# Tuning a minibinder against a PIN family toxin

The target is a putative PIN family toxin from a toxin-antitoxin system in Longimicrobium sp., possibly just one domain of it.

Target sequence: MRRVVFDSSVLVSVALSEHGVPAQAWKAGRALRFYPFTTQAIIDEVRTTLDSPRIRKRHDCARAAAALIDSLTFDVFHVAGIAFVEVFVRDPNDYMILAAAADAEADVLVTSDHDLLVLRSFRSTLILTPRQFLDWLDETEPDQGER

The starting minibinder, 76 residues long: SQEEIADALFDQLEAARNQIYSDFEESGGSPEDYYDELVAVGNEFRAKFAAEGIESEELPLLIQAPLDDAEALINQ

Backbone model:
């Protein structure tokens, strides 16, 4: 089955752009095209970022943020996100994301972070942008009667 | 203060993006041109923040959100 972890910044983008590519990628899980996995650390970071006064002042995201946090809390699988990460990355937050992907045994990690994307993969997990992930879903979709 | 400078720059960015959107909406213009204008404004404000020595976690998010919307329009 398709097991997927979303980077916290991609999840923030889901709340900030209802029709953008990150939101389209996230909505594919609502259609059961993949199983989303997350950690409490990711949820906490998303909440903290979306609660920022600078974001709130300049972007009306309260309803979308509440809906996203609710989905992350109640509608996705949770893992501890404490796996050992054996690759070097500069940002401690990137360690948290890679640990989440490892604990989820994710097929894909969805991110826009260049430092993660240059790895191309981590263990068996592909590291893809939201656009690349949508393409990957379409290319790997089980036959739905097209044969 | 640096915080006050940052807030002023964020207000200017918001005003510029709103003007770009209003012009696009009124003209019935190309979503691709709209996207390109948003890229240009984003680059302008990244440079303004860098010139003041201000780092902000919010800046890339506020630049990217309207770009994501514009990209969706291109791909309709």

Every structure and binding effect here comes from computation, not measurement.

The target site has a positively charged stretch (R54, K57, R58) beside a hydrophobic patch (V12, L16, I55). The binder's first helix meets the charged stretch with D7, F10, D11 and E14. Its third helix lays L61, L62 and A65 over the patch, while its E58 and D69 hydrogen bond to target S52 and S17, respectively. Each round mutates the parent, meaning the best design so far.

## Round 1: E14S and L62Q

If we change E to S at position 14 and L to Q at position 62, the binder is predicted to bind far less strongly. In the parent, E14 rests against target R58 and L62 against target I55. The variant has no reliable pose, but shortening one side chain and making the other polar plausibly weakens both contacts.

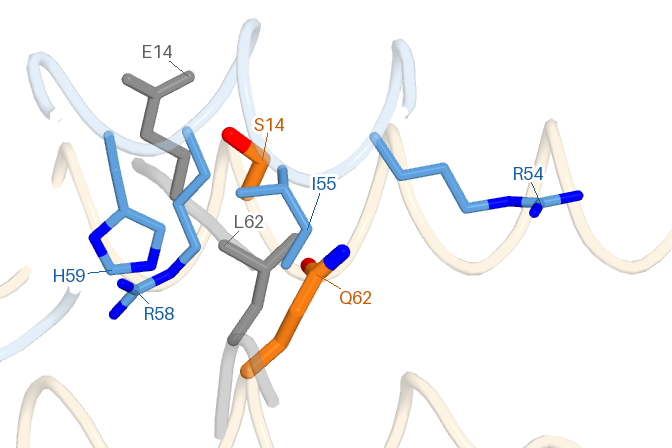
L to Q at 62 and E to S at 14 near target I55 and R58, with old side chains gray, new ones orange and target residues blue. In every panel, a dashed line is a polar contact in that particular model; only those that persist from model to model count as bonds in the text.

## Round 2: A6E and F10L

For the variant with A to E at position 6 and F to L at position 10, we'd expect much weaker binding than the parent's. Binder A6 originally grazes target R54, and F10 lies against target R54 and R58. No convincing complex emerges, so we cannot tell which mutation is responsible.

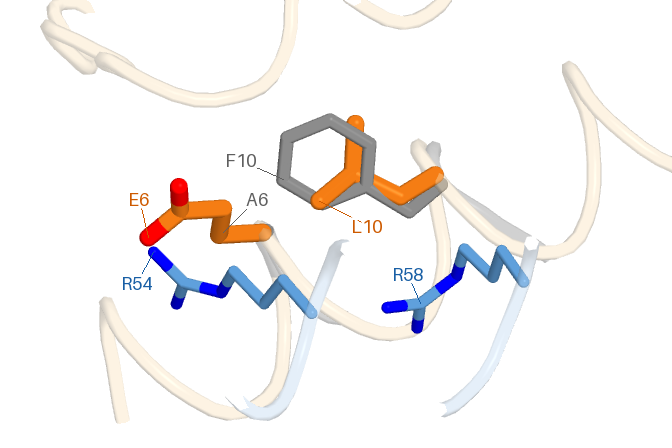
F to L at 10 and A to E at 6, overlaid on the parent's pose beside target R54 and R58.

## Round 3: E57K and L61F

With E to K at position 57 and L to F at position 61, the modelled complex seems far more tightly bound. Where L61 touches target V12 and I55, F61 also reaches S9, L16 and T49, suggesting that the ring fills a hollow leucine leaves partly empty. Binder K57, in a loop, only brushes target T48, and binder R17 gains a hydrogen bond to the backbone of target R58. This becomes the parent.

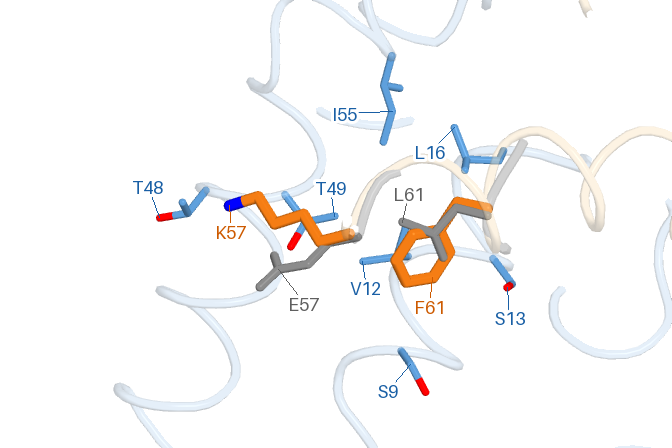
L to F at 61 and E to K at 57, with target S9, V12, L16, T48, T49 and I55.

## Round 4: D68E and E71A

Changing D to E at position 68 and E to A at position 71 makes predicted binding worse. The longer E68 reaches past target S17 to G20, P22 and the backbone of V21. However, A71 gives up a salt bridge to target R131, and binder D69 loses its hydrogen bond to target S17. Those losses may outweigh the gains.

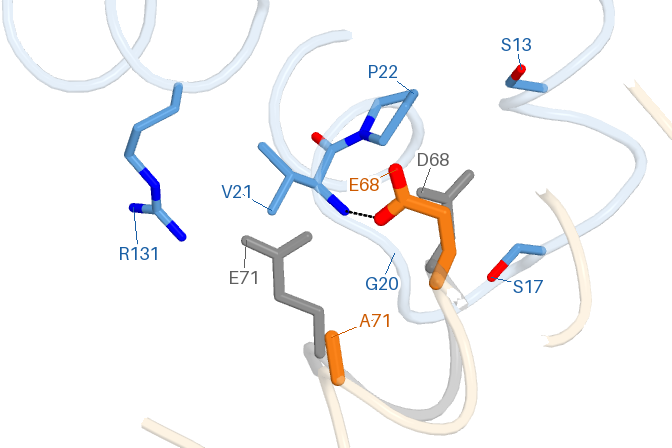
D to E at 68 and E to A at 71, with target S17, V21, P22 and R131.

## Round 5: D11N and F61S

Swapping D to N at position 11 and F to S at position 61 badly hurts predicted binding. Of the ring's target partners, little serine keeps only V12, probably leaving the hollow unfilled. Neutral N11 also reduces a salt bridge with target R58 to a hydrogen bond. New contacts elsewhere apparently cannot compensate.

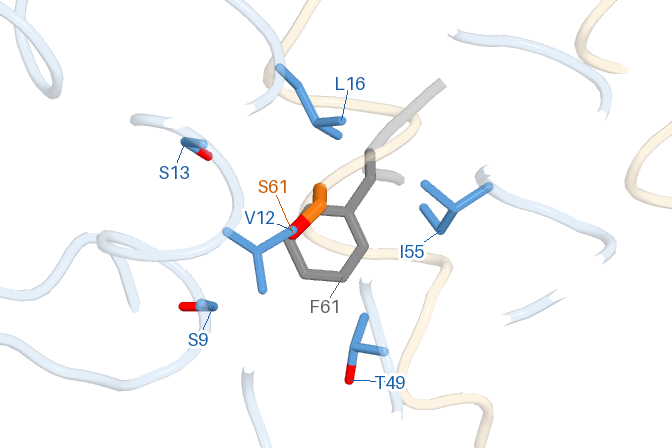
F to S at 61, facing target V12, L16, T49 and I55.

## Round 6: E58R and F61H

If we mutate E to R at position 58 and F to H at position 61, the binder is expected to hold on far less strongly. The parent's E58 hydrogen bonds to target S52 and lies against R54 and I55. No dependable pose results, but arginine there could repel target R54, and histidine is a more polar ring for a greasy hollow.

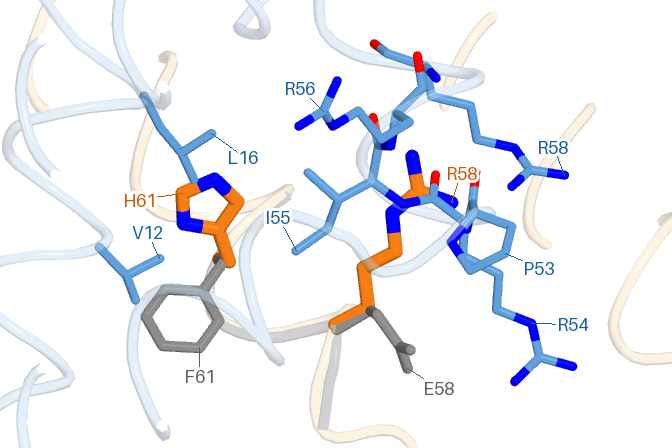
E to R at 58 and F to H at 61, overlaid on the parent's pose near target V12, L16, R54 and I55.

## Round 7: R17H and D68P

For R to H at position 17 with D to P at position 68, we'd expect far weaker binding. The binder adopts a different pose, in which H17 meets target H78 instead of the R58 backbone and P68 loses the contact with target S17. Proline, which cannot donate a backbone hydrogen bond, may also disturb the third helix.

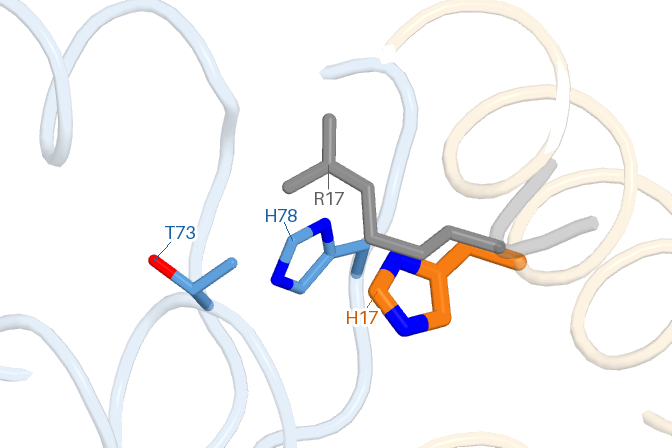
R to H at 17 near target T73 and H78, with the parent overlaid on the new pose.

## Round 8: F10Y and F61L

With F to Y at position 10 and F to L at position 61, the computed complex seems much more loosely bound. Y10 keeps the contacts with target R54 and R58, whereas L61 retains only target V12. That points toward the missing ring, although binder D7 and A72 also lose contacts.

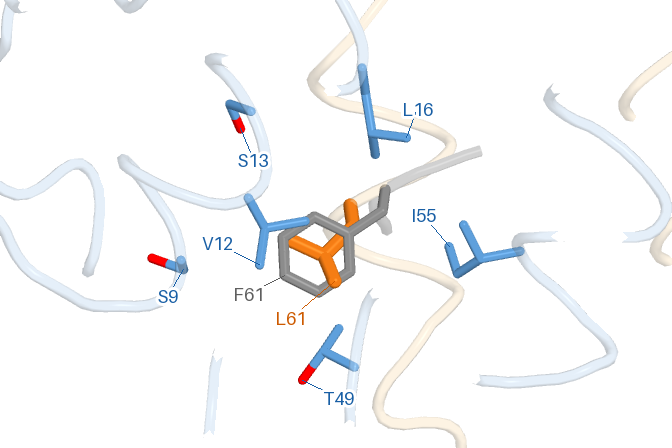
F to L at 61 among target S9, V12, L16, T49 and I55.

## Round 9: K57S and A72Y

Changing K to S at position 57 and A to Y at position 72 leaves predicted binding about the same, and the parent stays. Binder S57 gives up only a glancing touch on target T48. Y72 leans on target H19 just as alanine does, so its extra bulk finds no new partner.

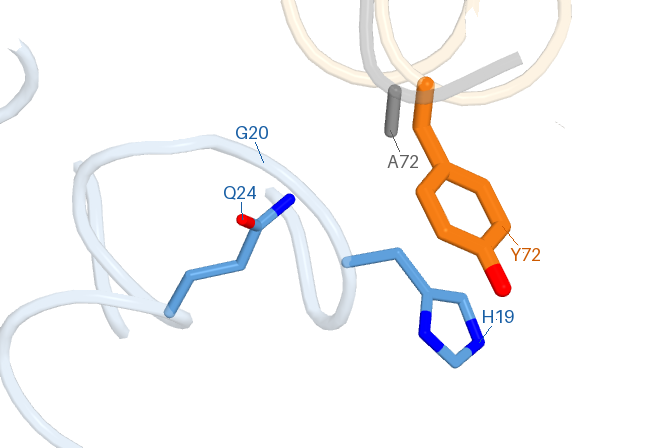
A to Y at 72 beside target H19, G20 and Q24.

## Round 10: D11W and E58L

Mutating D to W at position 11 and E to L at position 58 sharply hurts computed binding. The variant cannot be placed with confidence. In the parent, D11 pairs with target R58 and E58 hydrogen bonds to target S52. Neither hydrophobic replacement can stand in for a carboxylate, which may explain the drop.

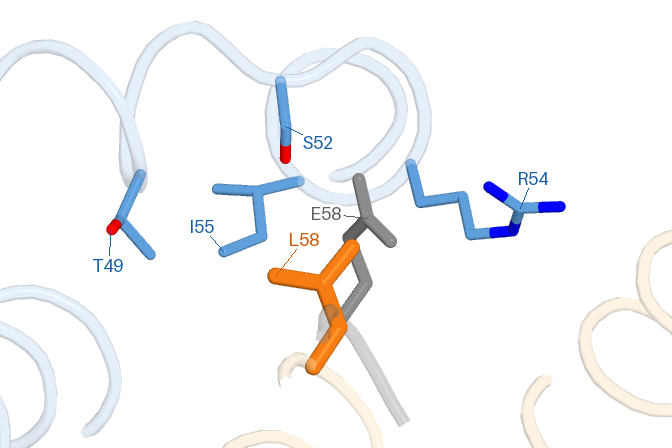
E to L at 58, with target T49, S52, R54 and I55.

## Round 11: E3L and E14D

If we change E to L at position 3 and E to D at position 14, the binder is predicted to bind about as strongly. Position 3 skims target R54 either way. D14 adds a salt bridge to target R58, but binder D7 and R17 lose hydrogen bonds to that same residue, perhaps an even trade. The parent is kept.

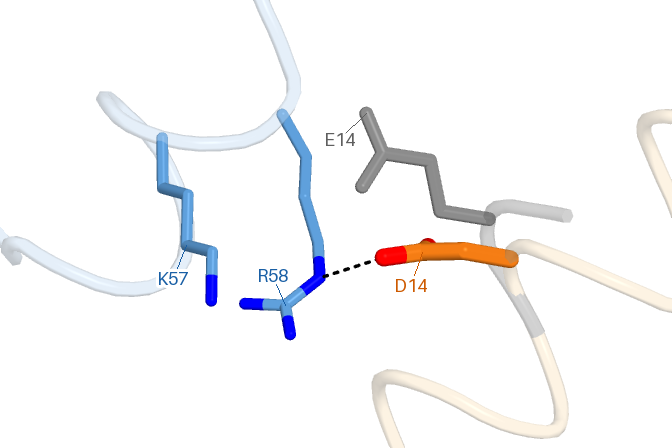
E to D at 14 next to target K57 and R58.

## Round 12: E14A and A65L

For E to A at position 14 with A to L at position 65, we'd expect binding well below the parent's. There is no trustworthy pose to inspect. Alanine at 14 probably gives up the contact with target R58, while leucine may be too large where A65 sits against target L16.

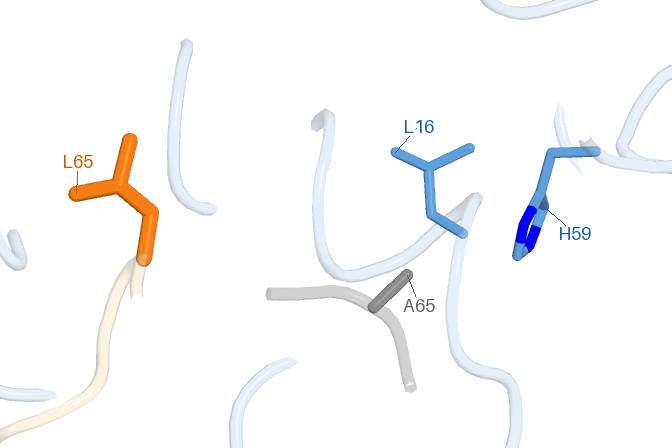
A to L at 65, overlaid on the parent's pose near target L16 and H59.

## Round 13: E3D and F10L

With E to D at position 3 and F to L at position 10, the modelled complex seems more tightly bound. E3 hardly reaches target R54, but D3 forms both a salt bridge and a backbone hydrogen bond with it. L10 preserves the packing against target R54 and R58, and binder L62 now touches R58 too.

Both mutations carry forward into the new parent. Since leucine is accepted here, suspicion for round 2 shifts toward the glutamate at position 6.

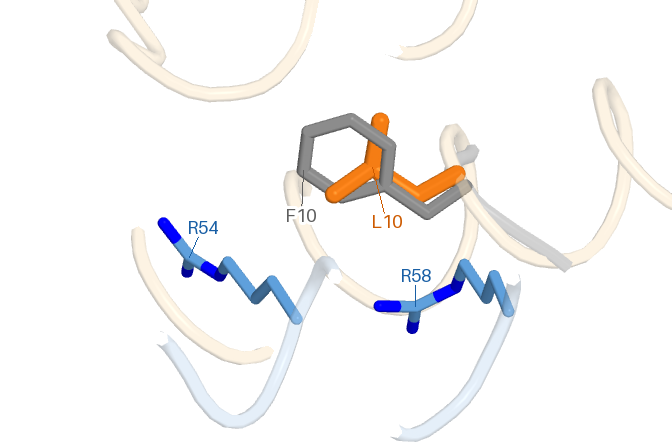
F to L at 10 against target R54 and R58.

## Round 14: A6E and V41A

Changing A to E at position 6 and V to A at position 41 makes predicted binding far worse. Neither new residue holds a contact with the target, yet the pose shifts: target R54 leaves binder D3 and pairs with D11 and E14. An extra acid may upset the charge pairing, or trimming V41 in the second helix may alter the binder's own packing.

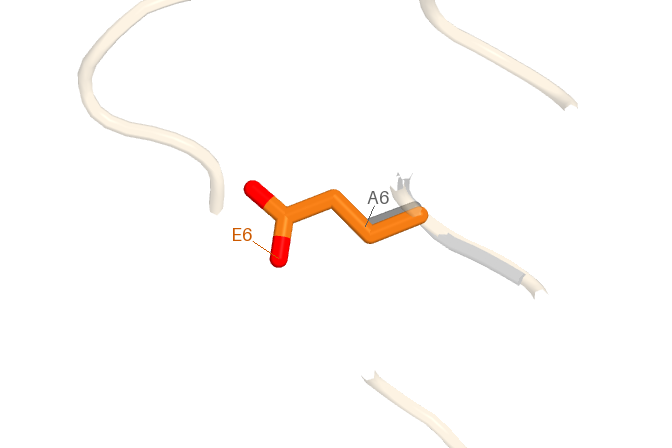
A to E at 6, with the parent overlaid on the new pose and no target residue near enough to draw.

## Round 15: E14V and F61W

Swapping E to V at position 14 and F to W at position 61 hurts predicted binding. V14 still touches target R58, and W61 keeps the ring's target partners while adding I55. However, binder E58 loses its hold on target S52, and binder D11 its salt bridge to target K57. The larger ring may fit only at the expense of these polar contacts.

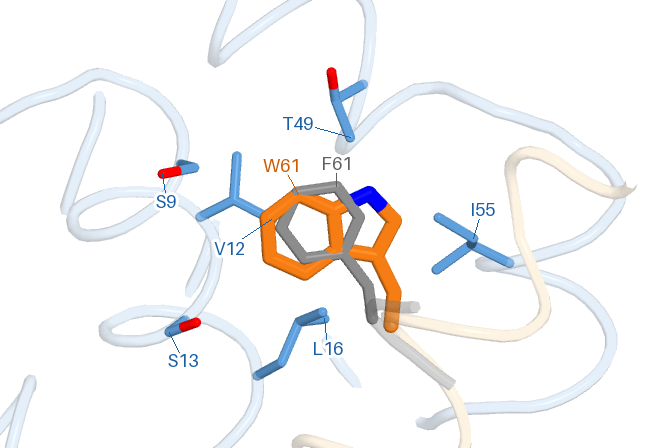
F to W at 61 among target S9, V12, L16, T49 and I55.

## Round 16: E14Q and L62F

If we mutate E to Q at position 14 and L to F at position 62, the binder is expected to bind much less strongly. Q14 adds a hydrogen bond to the backbone of target R58, and F62 extends to target H59. Meanwhile, binder R17, A65 and D68 lose contacts with target R58, L16 and S17, respectively. Possibly the added bulk nudges the third helix away, and the lost charge may matter too.

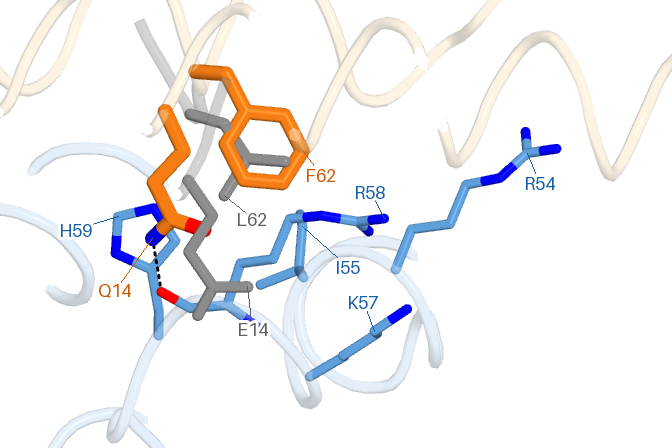
L to F at 62 and E to Q at 14, with target I55, R58 and H59.

## Round 17: L10F and F61L

For L to F at position 10 with F to L at position 61, we'd expect much weaker binding. Position 10 touches target R54 and R58 with either side chain. L61 keeps target V12 but loses S9, L16 and T49, echoing round 8 and again suggesting that leucine underfills the hollow.

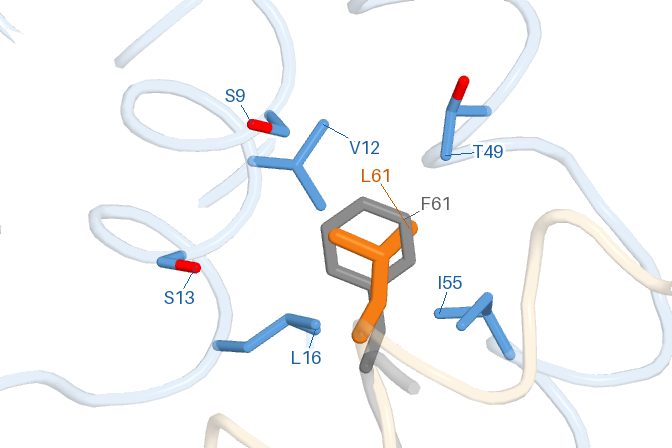
F to L at 61, facing target S9, V12, L16 and T49.

## Round 18: D68E and A72V

With D to E at position 68 and A to V at position 72, the computed complex seems more loosely bound. E68 keeps target S17 and adds P22 and the V21 backbone, while V72 stays on target H19. These contacts do not explain the decline.

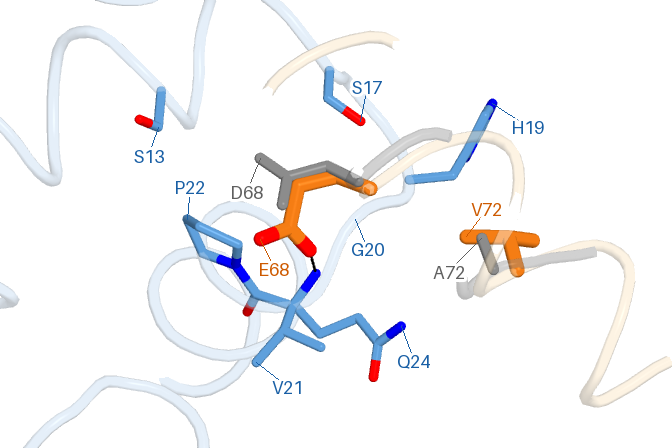
D to E at 68 and A to V at 72, with target S17, H19, V21 and P22.

## Round 19: E14K and K57G

Changing E to K at position 14 and K to G at position 57 makes predicted binding far worse, with no clear pose. Binder E14 lies against target R58, so lysine there could be repelled. Binder K57 only grazes target T48 and T49, though glycine might loosen its loop.

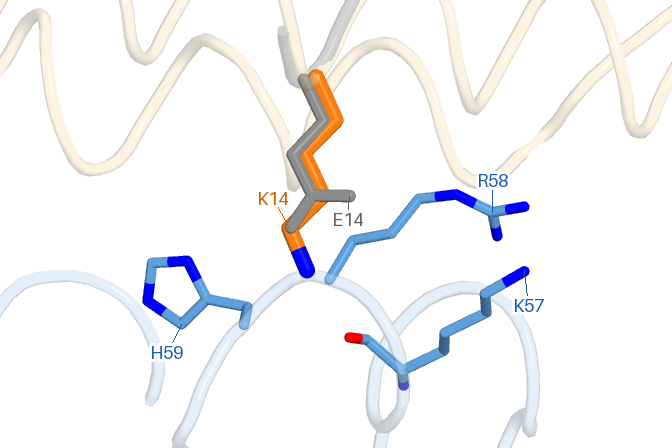
E to K at 14, overlaid on the parent's pose near target K57, R58 and H59.

## The resulting design

The best design comes from round 13 and is predicted to bind far better than the start. It carries E to D at position 3, F to L at position 10, E to K at position 57 and L to F at position 61.

Final sequence: SQDEIADALLDQLEAARNQIYSDFEESGGSPEDYYDELVAVGNEFRAKFAAEGIESKELPFLIQAPLDDAEALINQ

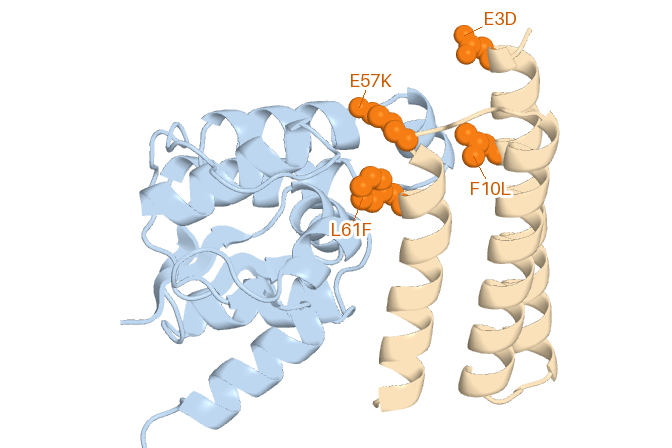
The whole final complex, with the target pale blue, the binder pale orange and side chains that differ from the start as orange spheres.

## What this target wants

The mutations all come in pairs, so preferences at single positions are inferences. Most clearly, the predictions favor phenylalanine at binder position 61, against target S9, V12, L16 and T49. Variants with serine, histidine or leucine fare far worse, and the one with tryptophan also falls short. Next door, they favor modest hydrophobic residues, L62 and A65, over bulkier ones or a polar residue at 62.

Along the first helix, the predictions favor acids facing target R54, K57 and R58: aspartate at 3, 7 and 11, and either acid at 14. Binder position 10 supplies packing with leucine or phenylalanine, and R17 reaches the target's backbone. On the third helix, binder E58 engages target S52 and R54, binder D68 and D69 meet target S17, and binder E71 pairs with target R131.

The predictions argue against positive charge at binder positions 14 and 58, hydrophobic replacements at 11 and 58, glutamate at 6, and glutamate or proline at 68. They favor a well-fitted ring surrounded by acids that each have a partner.